A tyrosine on one of the target's β-strands offers a broad aromatic face to an approaching binder. The target is a bacterial spore germination immunoglobulin-like domain-containing protein from Gemmata, possibly just one domain of it, and the design was a 92-residue minibinder. Nothing here was measured: all structures and binding outcomes are predictions.

Target sequence: MPTPWITISQPTNGATVARSFTVSGKCEATVTSSQISVVLKDSGGATVATGALVTAVSGDWYSNISATQAYTGASVVATVSGTASDSVGSLTVS

Starting binder: DDSGALYPMMFTATLGGIQYTFAHKARGSSAYFSEDEMADAALDFMRNNMPELDGAEFEVLSAESDAATVRVTDEDGEEREVTVTVRRRRLN

Predicted structure:
Amino acid sequence: MPTPWITISQPTNGATVARSFTVSGKCEATVTSSQISVVLKDSGGATVATGALVTAVSGDWYSNISATQAYTGASVVATVSGTASDSVGSLTVS
Amino acid sequence: DDSGALYPMMFTATLGGIQYTFAHKARGSSAYFSEDEMADAALDFMRNNMPELDGAEFEVLSAESDAATVRVTDEDGEEREVTVTVRRRRLN
Repeated sequence: MPTPWITISQPTNGATVARSFTVSGKCEATVTSSQISVVLKDSGGATVATGALVTAVSGDWYSNISATQAYTGASVVATVSGTASDSVGSLTVS
Repeated sequence: DDSGALYPMMFTATLGGIQYTFAHKARGSSAYFSEDEMADAALDFMRNNMPELDGAEFEVLSAESDAATVRVTDEDGEEREVTVTVRRRRLN
């Protein structure tokens, strides 16, 4: 059984993004859309938005996030089945 | 050769240091846009995803199968160029 893994390709650490933006990346090829969770966290680590309609196809995934306000020092966390994860931080949501 | 299949398409533009991205699944045989299709897609992306450009005039300067460059003229007559790119993954 392949070990699940996930990485975030966009946005990169330190990026400035619009309030509506796409998170995308790579994952182990058998990971399905329902196994992936994507969240936006504020600088204090609280979840402030959840990516809707995660799509995963053969190791490529994306999720669109809509934030209702601006943030500095934000992060995005992508998780597979609550075990494997990746994050990008120092984001400015404009 | 994947006619009718849904492909992830990811649109990207940068303006004023801000990244604008939007992804959706697209249907059809179009691994590639025609130049006219790309121009139309770029304008649609900008109108739907870059609200600070409301009221500006757009002029497509060039378009290829995966990118278009659009001149944006604001109400003050200030011109900027925005390059919209699209990435897609073929399945099978």

In the starting model, the binder's second strand lay along the target, hydrogen bonding through its backbone to target Thr16, Ala18, Thr22, Tyr62 and Asn64. Substitutions below are all in the binder, and each candidate was built on and compared with the best design so far.

The first candidate carried Met10→Leu/Thr21→Ile. Met10, on the first strand, had grazed target Ser24 and Tyr62, while Thr21, on the second, hydrogen bonded to the backbone of target Thr22. This sequence was predicted to bind more loosely. No reliable pose emerged, possibly because isoleucine has no hydroxyl to make that bond.

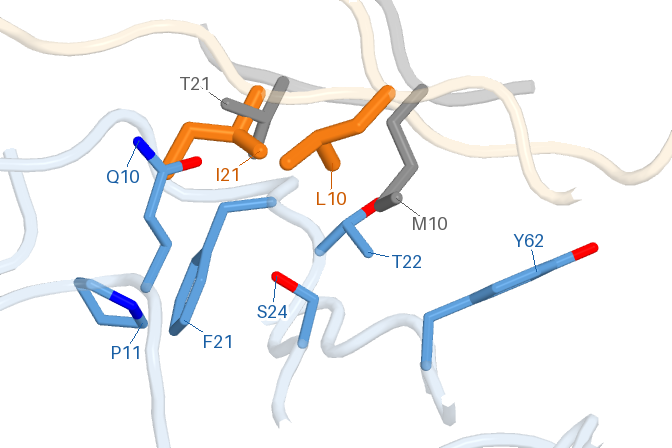
Thr21→Ile and Met10→Leu near target Thr22, Ser24 and Tyr62, with old side chains gray, new ones orange and target residues blue. Dashes in these pictures mark polar contacts in a single prediction; only those that persist from model to model count as bonds in the text.

Ile18→Asp/Arg89→Tyr replaced a second-strand residue nestled against target Val17, Ala18 and Ser94, and a fifth-strand salt bridge to target Asp60. With these in place, predicted binding was much weaker. The pose was uncertain, but a carboxylate would be expected to suit that largely nonpolar patch poorly.

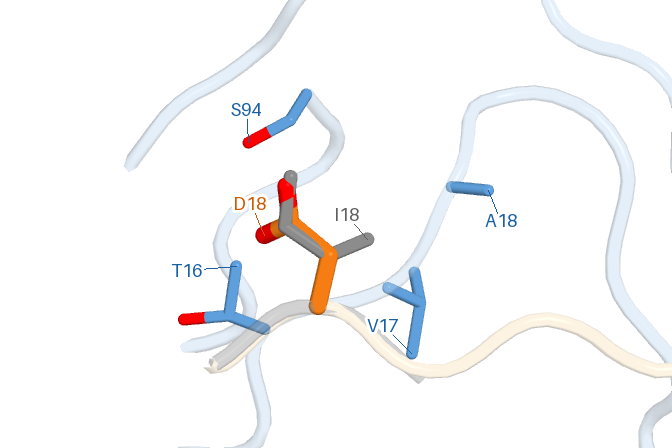
Ile18→Asp, overlaid on the earlier pose, beside target Val17, Ala18 and Ser94.

In Tyr20→Trp/Thr21→Asp, the outgoing tyrosine had rested on target Ala18, next to the hydrogen-bonding threonine. Modelled binding suffered badly, with no dependable pose. Aspartate cannot normally donate a hydrogen bond as a hydroxyl does, though tryptophan's bulk could also have been responsible.

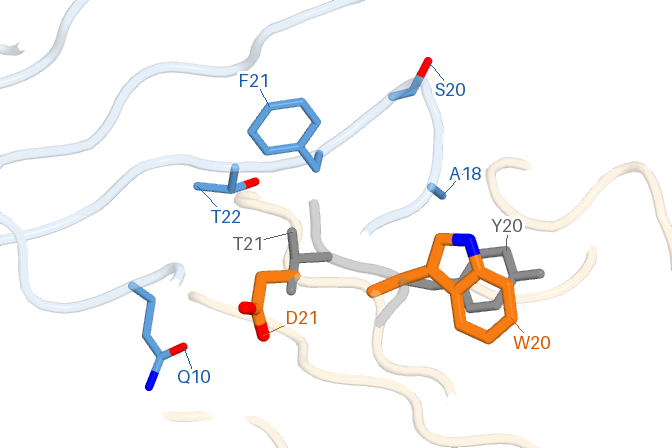
Thr21→Asp and Tyr20→Trp, overlaid on the earlier pose, near target Ala18 and Thr22.

Gln19→Leu/Thr21→Asn changed the same threonine along with a glutamine that touched target Val17 and paired, backbone to backbone, with target Thr16 and Ala18. The sequence was predicted to bind far more loosely and could not be placed confidently. Asparagine can donate a hydrogen bond, but its longer reach may have misplaced the donor.

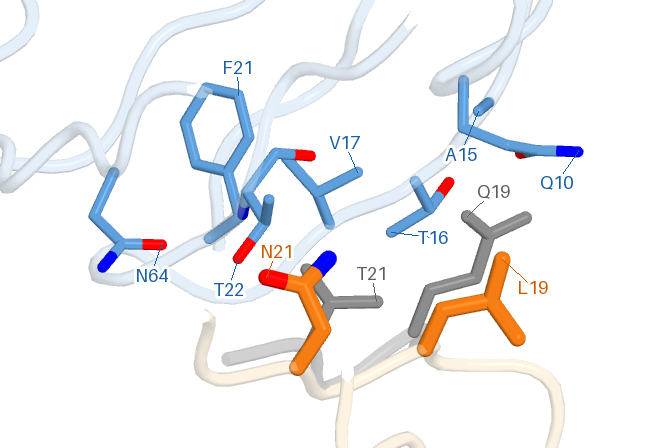
Gln19→Leu and Thr21→Asn, overlaid on the earlier pose, near target Thr16, Val17 and Thr22.

Met10→Gln/Gln19→Lys made the residue near target Tyr62 polar and the one on target Val17 charged. Computed binding was much weaker, again without a trustworthy pose. Lysine could in principle keep the backbone bonds, so the cause remained unclear.

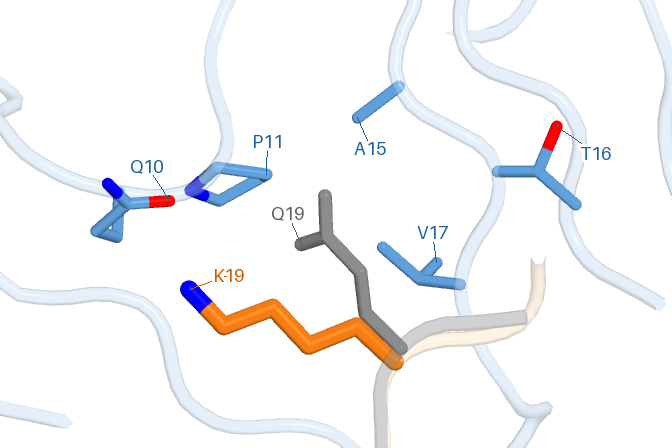
Gln19→Lys, overlaid on the earlier pose, near target Thr16 and Val17.

Pro8→Ile/Thr21→Ser replaced a first-strand proline lying on target Tyr62 and removed a methyl group beside target Thr22. Predicted binding improved, and both substitutions were carried forward. Ile8 still lay on the tyrosine, and Ser21 kept the hydrogen bond. Isoleucine probably suited a strand better than proline, while serine preserved the hydroxyl, though neither was tested alone.

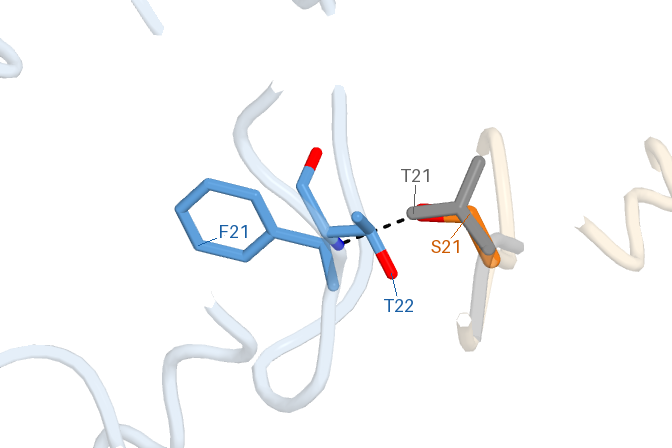
Thr21→Ser beside target Phe21 and Thr22.

Tyr20→Leu/Ser21→Glu/Ala23→Gln altered the contacts with target Ala18 and Thr22, plus an alanine that touched target Thr22 and Tyr62 and bonded through its backbone to target Thr22 and Asn64. This sequence was expected to bind far more loosely. No convincing pose remained; long polar side chains may have crowded the closely paired strand.

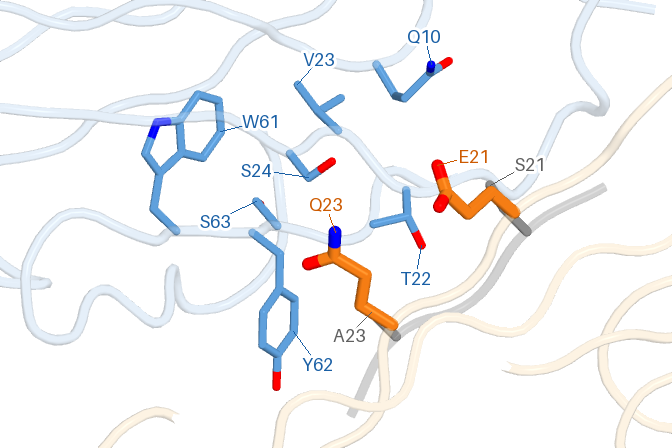
Ala23→Gln and Ser21→Glu, overlaid on the earlier pose, near target Thr22 and Tyr62.

His24→Phe/Arg87→Glu involved a second-strand histidine that only brushed target Tyr62 and a fifth-strand arginine with no persistent target contact. With the pair in place, predicted binding was stronger, and both were kept. Neither new residue engaged the target further, but binder Ile8 now reached target Asp60 and binder Met10 reached target Thr22. The benefit may have been indirect, through the binder's own sheet.

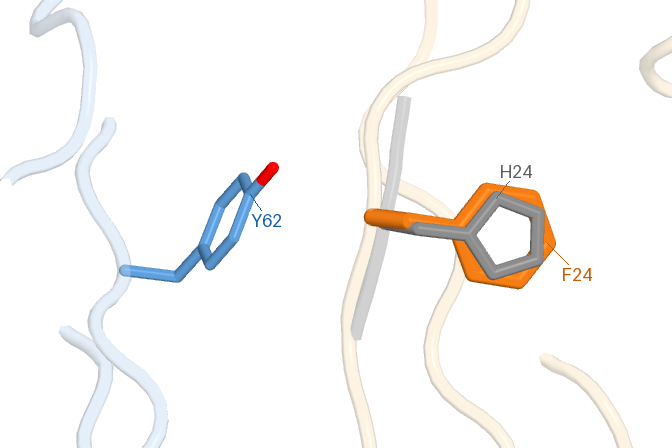
His24→Phe near target Tyr62.

Ile8→Val/Ser21→Pro/Lys25→Pro shortened a residue touching target Asp60 and Tyr62, and replaced both the serine at target Thr22 and a lysine that leaned on target Tyr62 and bonded to it through the backbone. Modelled binding suffered severely, leaving no credible pose. Proline lacks a backbone NH, and two of them probably disrupted the pairing strand.

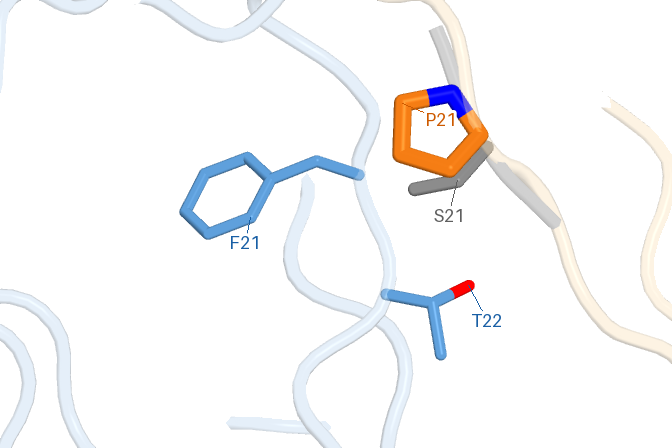
Ser21→Pro beside target Phe21 and Thr22.

Lys25→Tyr/Arg89→Ala changed that lysine and the arginine paired with target Asp60. The sequence was predicted to bind much more loosely. Tyr25 reached target Leu53 and hydrogen bonded to target Thr55, but the backbone bond to target Tyr62 disappeared, and Ala89 merely grazed that ring. Binder Ala23 also lost its packing on target Thr22 and Tyr62, suggesting that the strand had shifted.

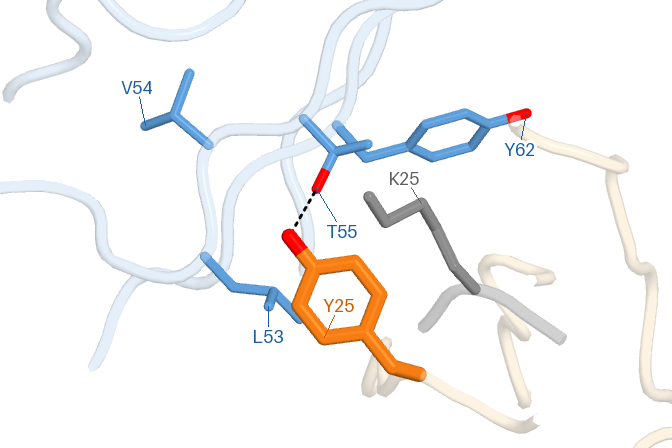
Lys25→Tyr among target Leu53, Thr55 and Tyr62.

Ile8→Thr/Ile18→Val shrank the isoleucines on target Asp60 and Tyr62 and on the target's Val17 patch. Computed binding was much weaker. Thr8 retained only the tyrosine, whereas Val18 kept its contacts and added target Thr16. Reduced nonpolar bulk was a plausible cause, but the contacts hardly explained so large a drop.

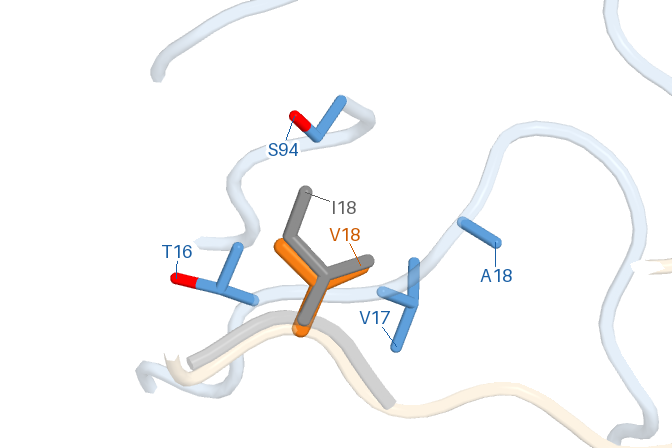
Ile18→Val against target Thr16, Val17, Ala18 and Ser94.

Ala23→Ile/Arg89→Leu put larger nonpolar surfaces in place of the alanine on target Thr22 and Tyr62 and the arginine at target Asp60. Predicted binding suffered heavily. Ile23 added packing on target Ser63 and Asn64 but lost the backbone bond to target Thr22. Leu89 lay on target Val57 and Tyr62, and binder Ile8 left that tyrosine. The extra bulk at position 23 may have pried the strands apart.

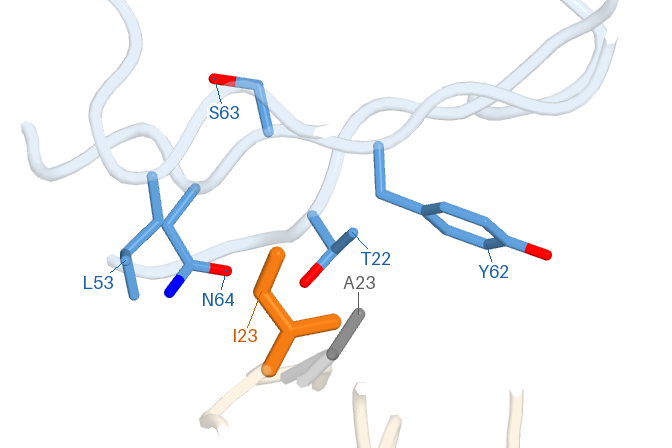
Ala23→Ile among target Thr22, Tyr62, Ser63 and Asn64.

Ser3→Asn/Met10→Leu/Ala23→Val changed a loop serine with no lasting target contact, the methionine on target Thr22 and the same alanine. This sequence was predicted to bind more tightly, and all three were carried forward. Asn3 stayed uninvolved, Leu10 touched both target Thr22 and Tyr62, and Val23 kept both backbone bonds. Valine seemed to fit where isoleucine had not. Leucine's presence here also pointed toward Thr21→Ile as the first candidate's liability, although the background differed.

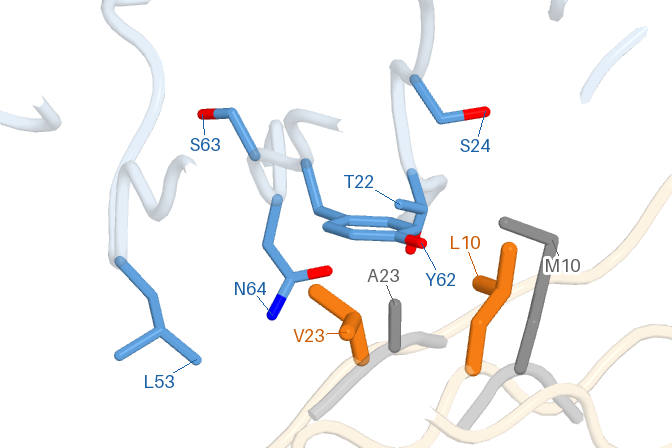
Ala23→Val and Met10→Leu near target Thr22, Tyr62 and Asn64.

Tyr20→Glu/Phe22→Met/Glu87→Arg removed the ring on target Ala18, a ring on target Asn64 whose backbone bonded to target Thr22, and a glutamate skimming target Tyr62. Modelled binding was far weaker, with no settled pose. Losing both aromatics may have undermined the strand, though the reversal at position 87 could have contributed.

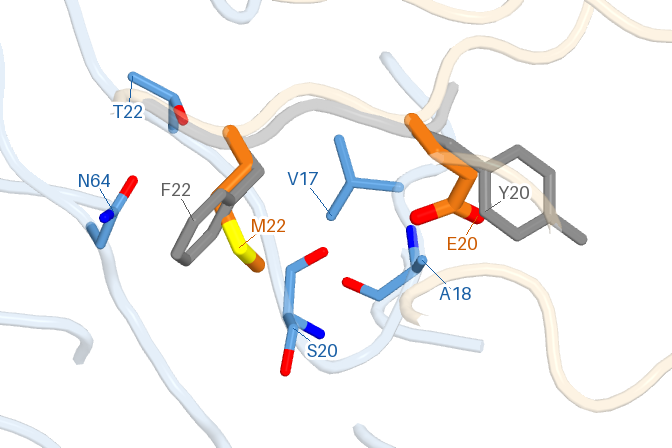
Phe22→Met and Tyr20→Glu, overlaid on the earlier pose, near target Ala18, Thr22 and Asn64.

Leu10→Ile/Ile18→Thr reshaped the residue bridging target Thr22 and Tyr62 and put a hydroxyl on the target's Val17 patch. Predicted binding suffered greatly. Ile10 lost target Thr22, Thr18 lost target Ser94, and binder Gln19 came off target Val17. Both new side chains apparently filled their sites less well.

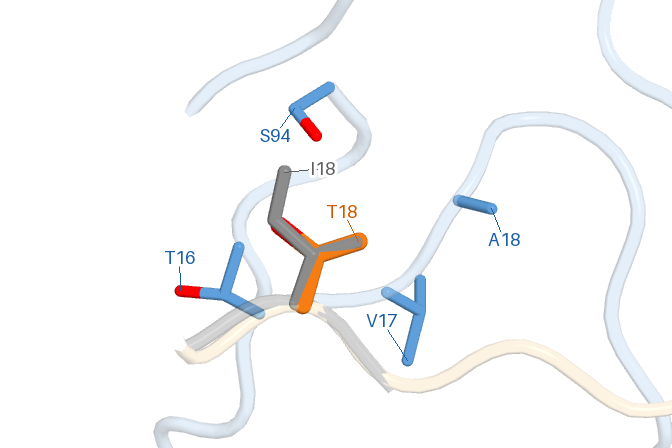
Ile18→Thr near target Val17, Ala18 and Ser94.

Ile8→Leu/Arg89→Pro replaced an isoleucine now on target Thr55 and Tyr62, and the arginine that touched target Val57 and paired with target Asp60. The sequence was predicted to bind about as tightly and was not adopted. Leu8 kept both contacts, while Pro89 lay on target Tyr62, which binder Val23 no longer touched. The salt bridge thus appeared dispensable, at least in this combination.

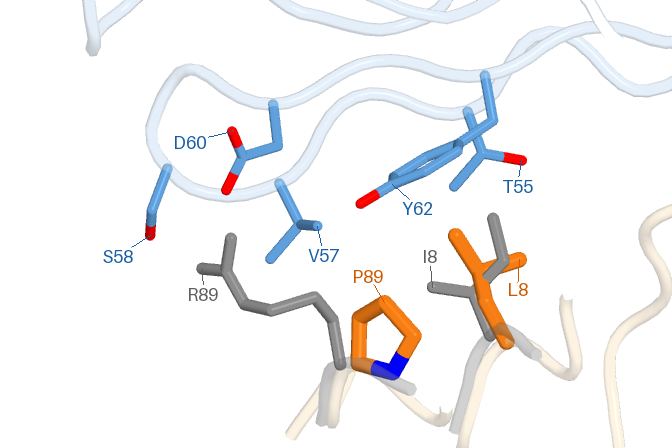
Arg89→Pro and Ile8→Leu near target Thr55, Val57, Asp60 and Tyr62.

Tyr20→Phe/Leu91→Arg took the hydroxyl off the ring on target Ala18 and charged a loop position resting on target Val57. Computed binding was much weaker. Both contacts survived, binder Ile8 gained target Val57 and binder Gln19 lost target Val17. These small shifts did not account for the decline.

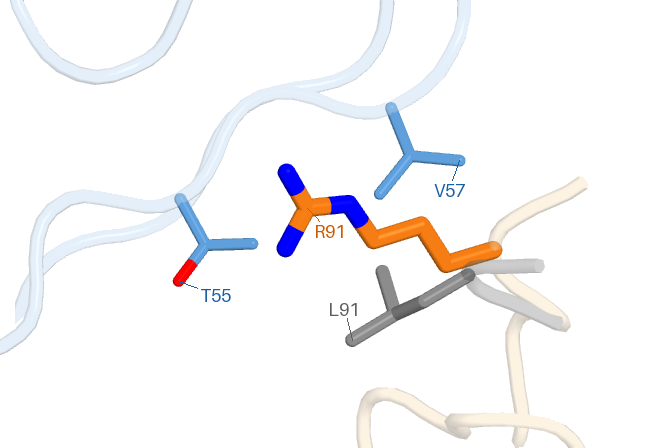
Leu91→Arg near target Thr55 and Val57.

Leu10→Tyr/Ser21→Ala/Phe22→Asn changed three residues that contacted target Thr22, the last also resting on target Asn64. Predicted binding suffered sharply, and no pose was reliable. Alanine could not supply the serine's hydrogen bond, but either accompanying substitution might have mattered as much.

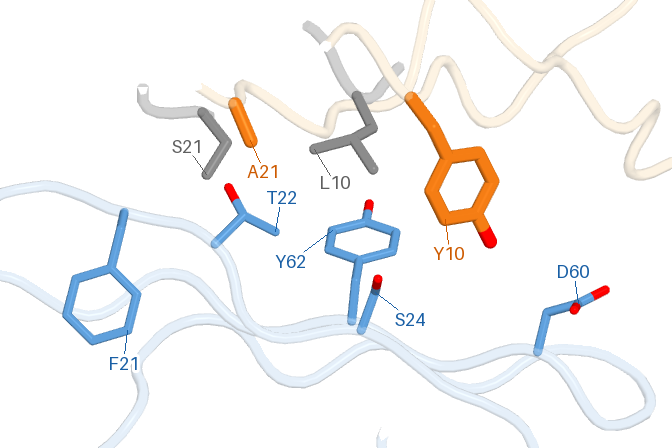
Ser21→Ala and Leu10→Tyr near target Thr22, Ser24 and Tyr62.

Leu10→Tyr/Leu91→Lys replaced the leucines on target Thr22 and Tyr62 and on target Val57. This sequence was predicted to bind more loosely. Lys91 kept target Val57, reached target Ser58 and formed a salt bridge with target Asp60, but Tyr10 only brushed target Ser24. Binder Ile8, Gln19 and Ser21 also lost packing, which probably outweighed the new charge pair.

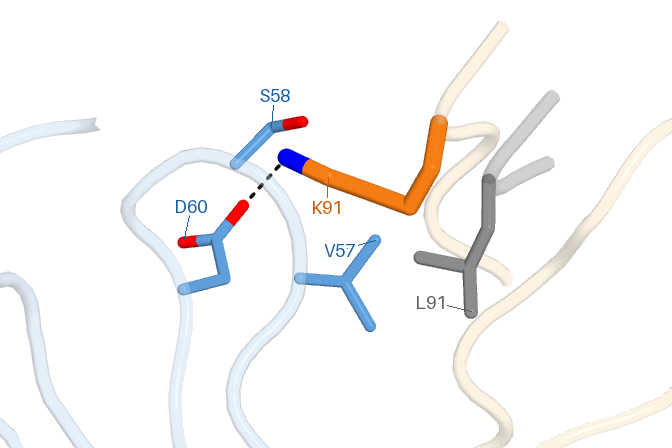
Leu91→Lys, with the old binder overlaid on the new pose, near target Val57, Ser58 and Asp60.

The best design overall was the thirteenth candidate, which carried Ser3→Asn/Pro8→Ile/Met10→Leu/Thr21→Ser/Ala23→Val/His24→Phe/Arg87→Glu. It was predicted to bind far better than the starting design, with a confidently modelled interface.

Final binder: DDNGALYIMLFTATLGGIQYSFVFKARGSSAYFSEDEMADAALDFMRNNMPELDGAEFEVLSAESDAATVRVTDEDGEEREVTVTVERRRLN

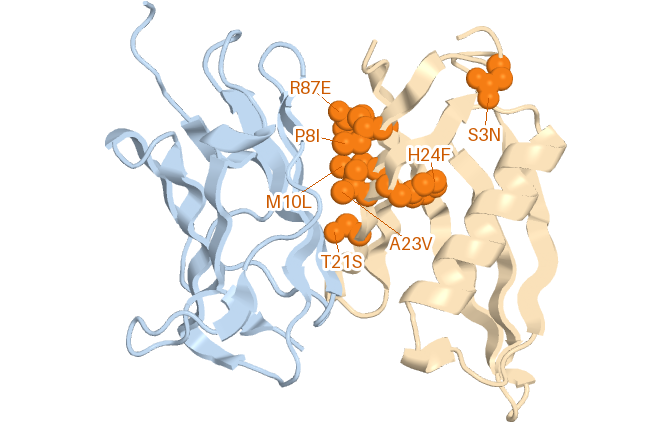
The final complex, with the target pale blue, the binder pale orange and side chains that differ from the start as orange spheres.

Because substitutions always came in groups, preferences at single positions remained inferences. The predictions favored a binder strand running from position 18 to 25, with backbone bonds to target Thr16, Ala18, Thr22 and Asn64. Along it they favored isoleucine at 18 on the target's Val17 patch, a small hydroxyl side chain at 21 for the backbone of target Thr22, and valine or alanine at 23. Binder Gln19, Tyr20, Phe22 and Lys25 were never replaced without a predicted loss.

Around target Tyr62, the models favored aliphatic packing, with isoleucine or leucine at binder position 8 and leucine at 10, and they preferred leucine at 91 on target Val57. Phe24 and Glu87 accompanied a gain despite little direct contact, while a salt bridge to target Asp60 appeared neither essential nor sufficient. The predictions argued against prolines in the pairing strand, losing the hydroxyl at 21, smaller or polar residues at 18, anything larger than valine at 23, and extra contacts that come at the expense of backbone pairing.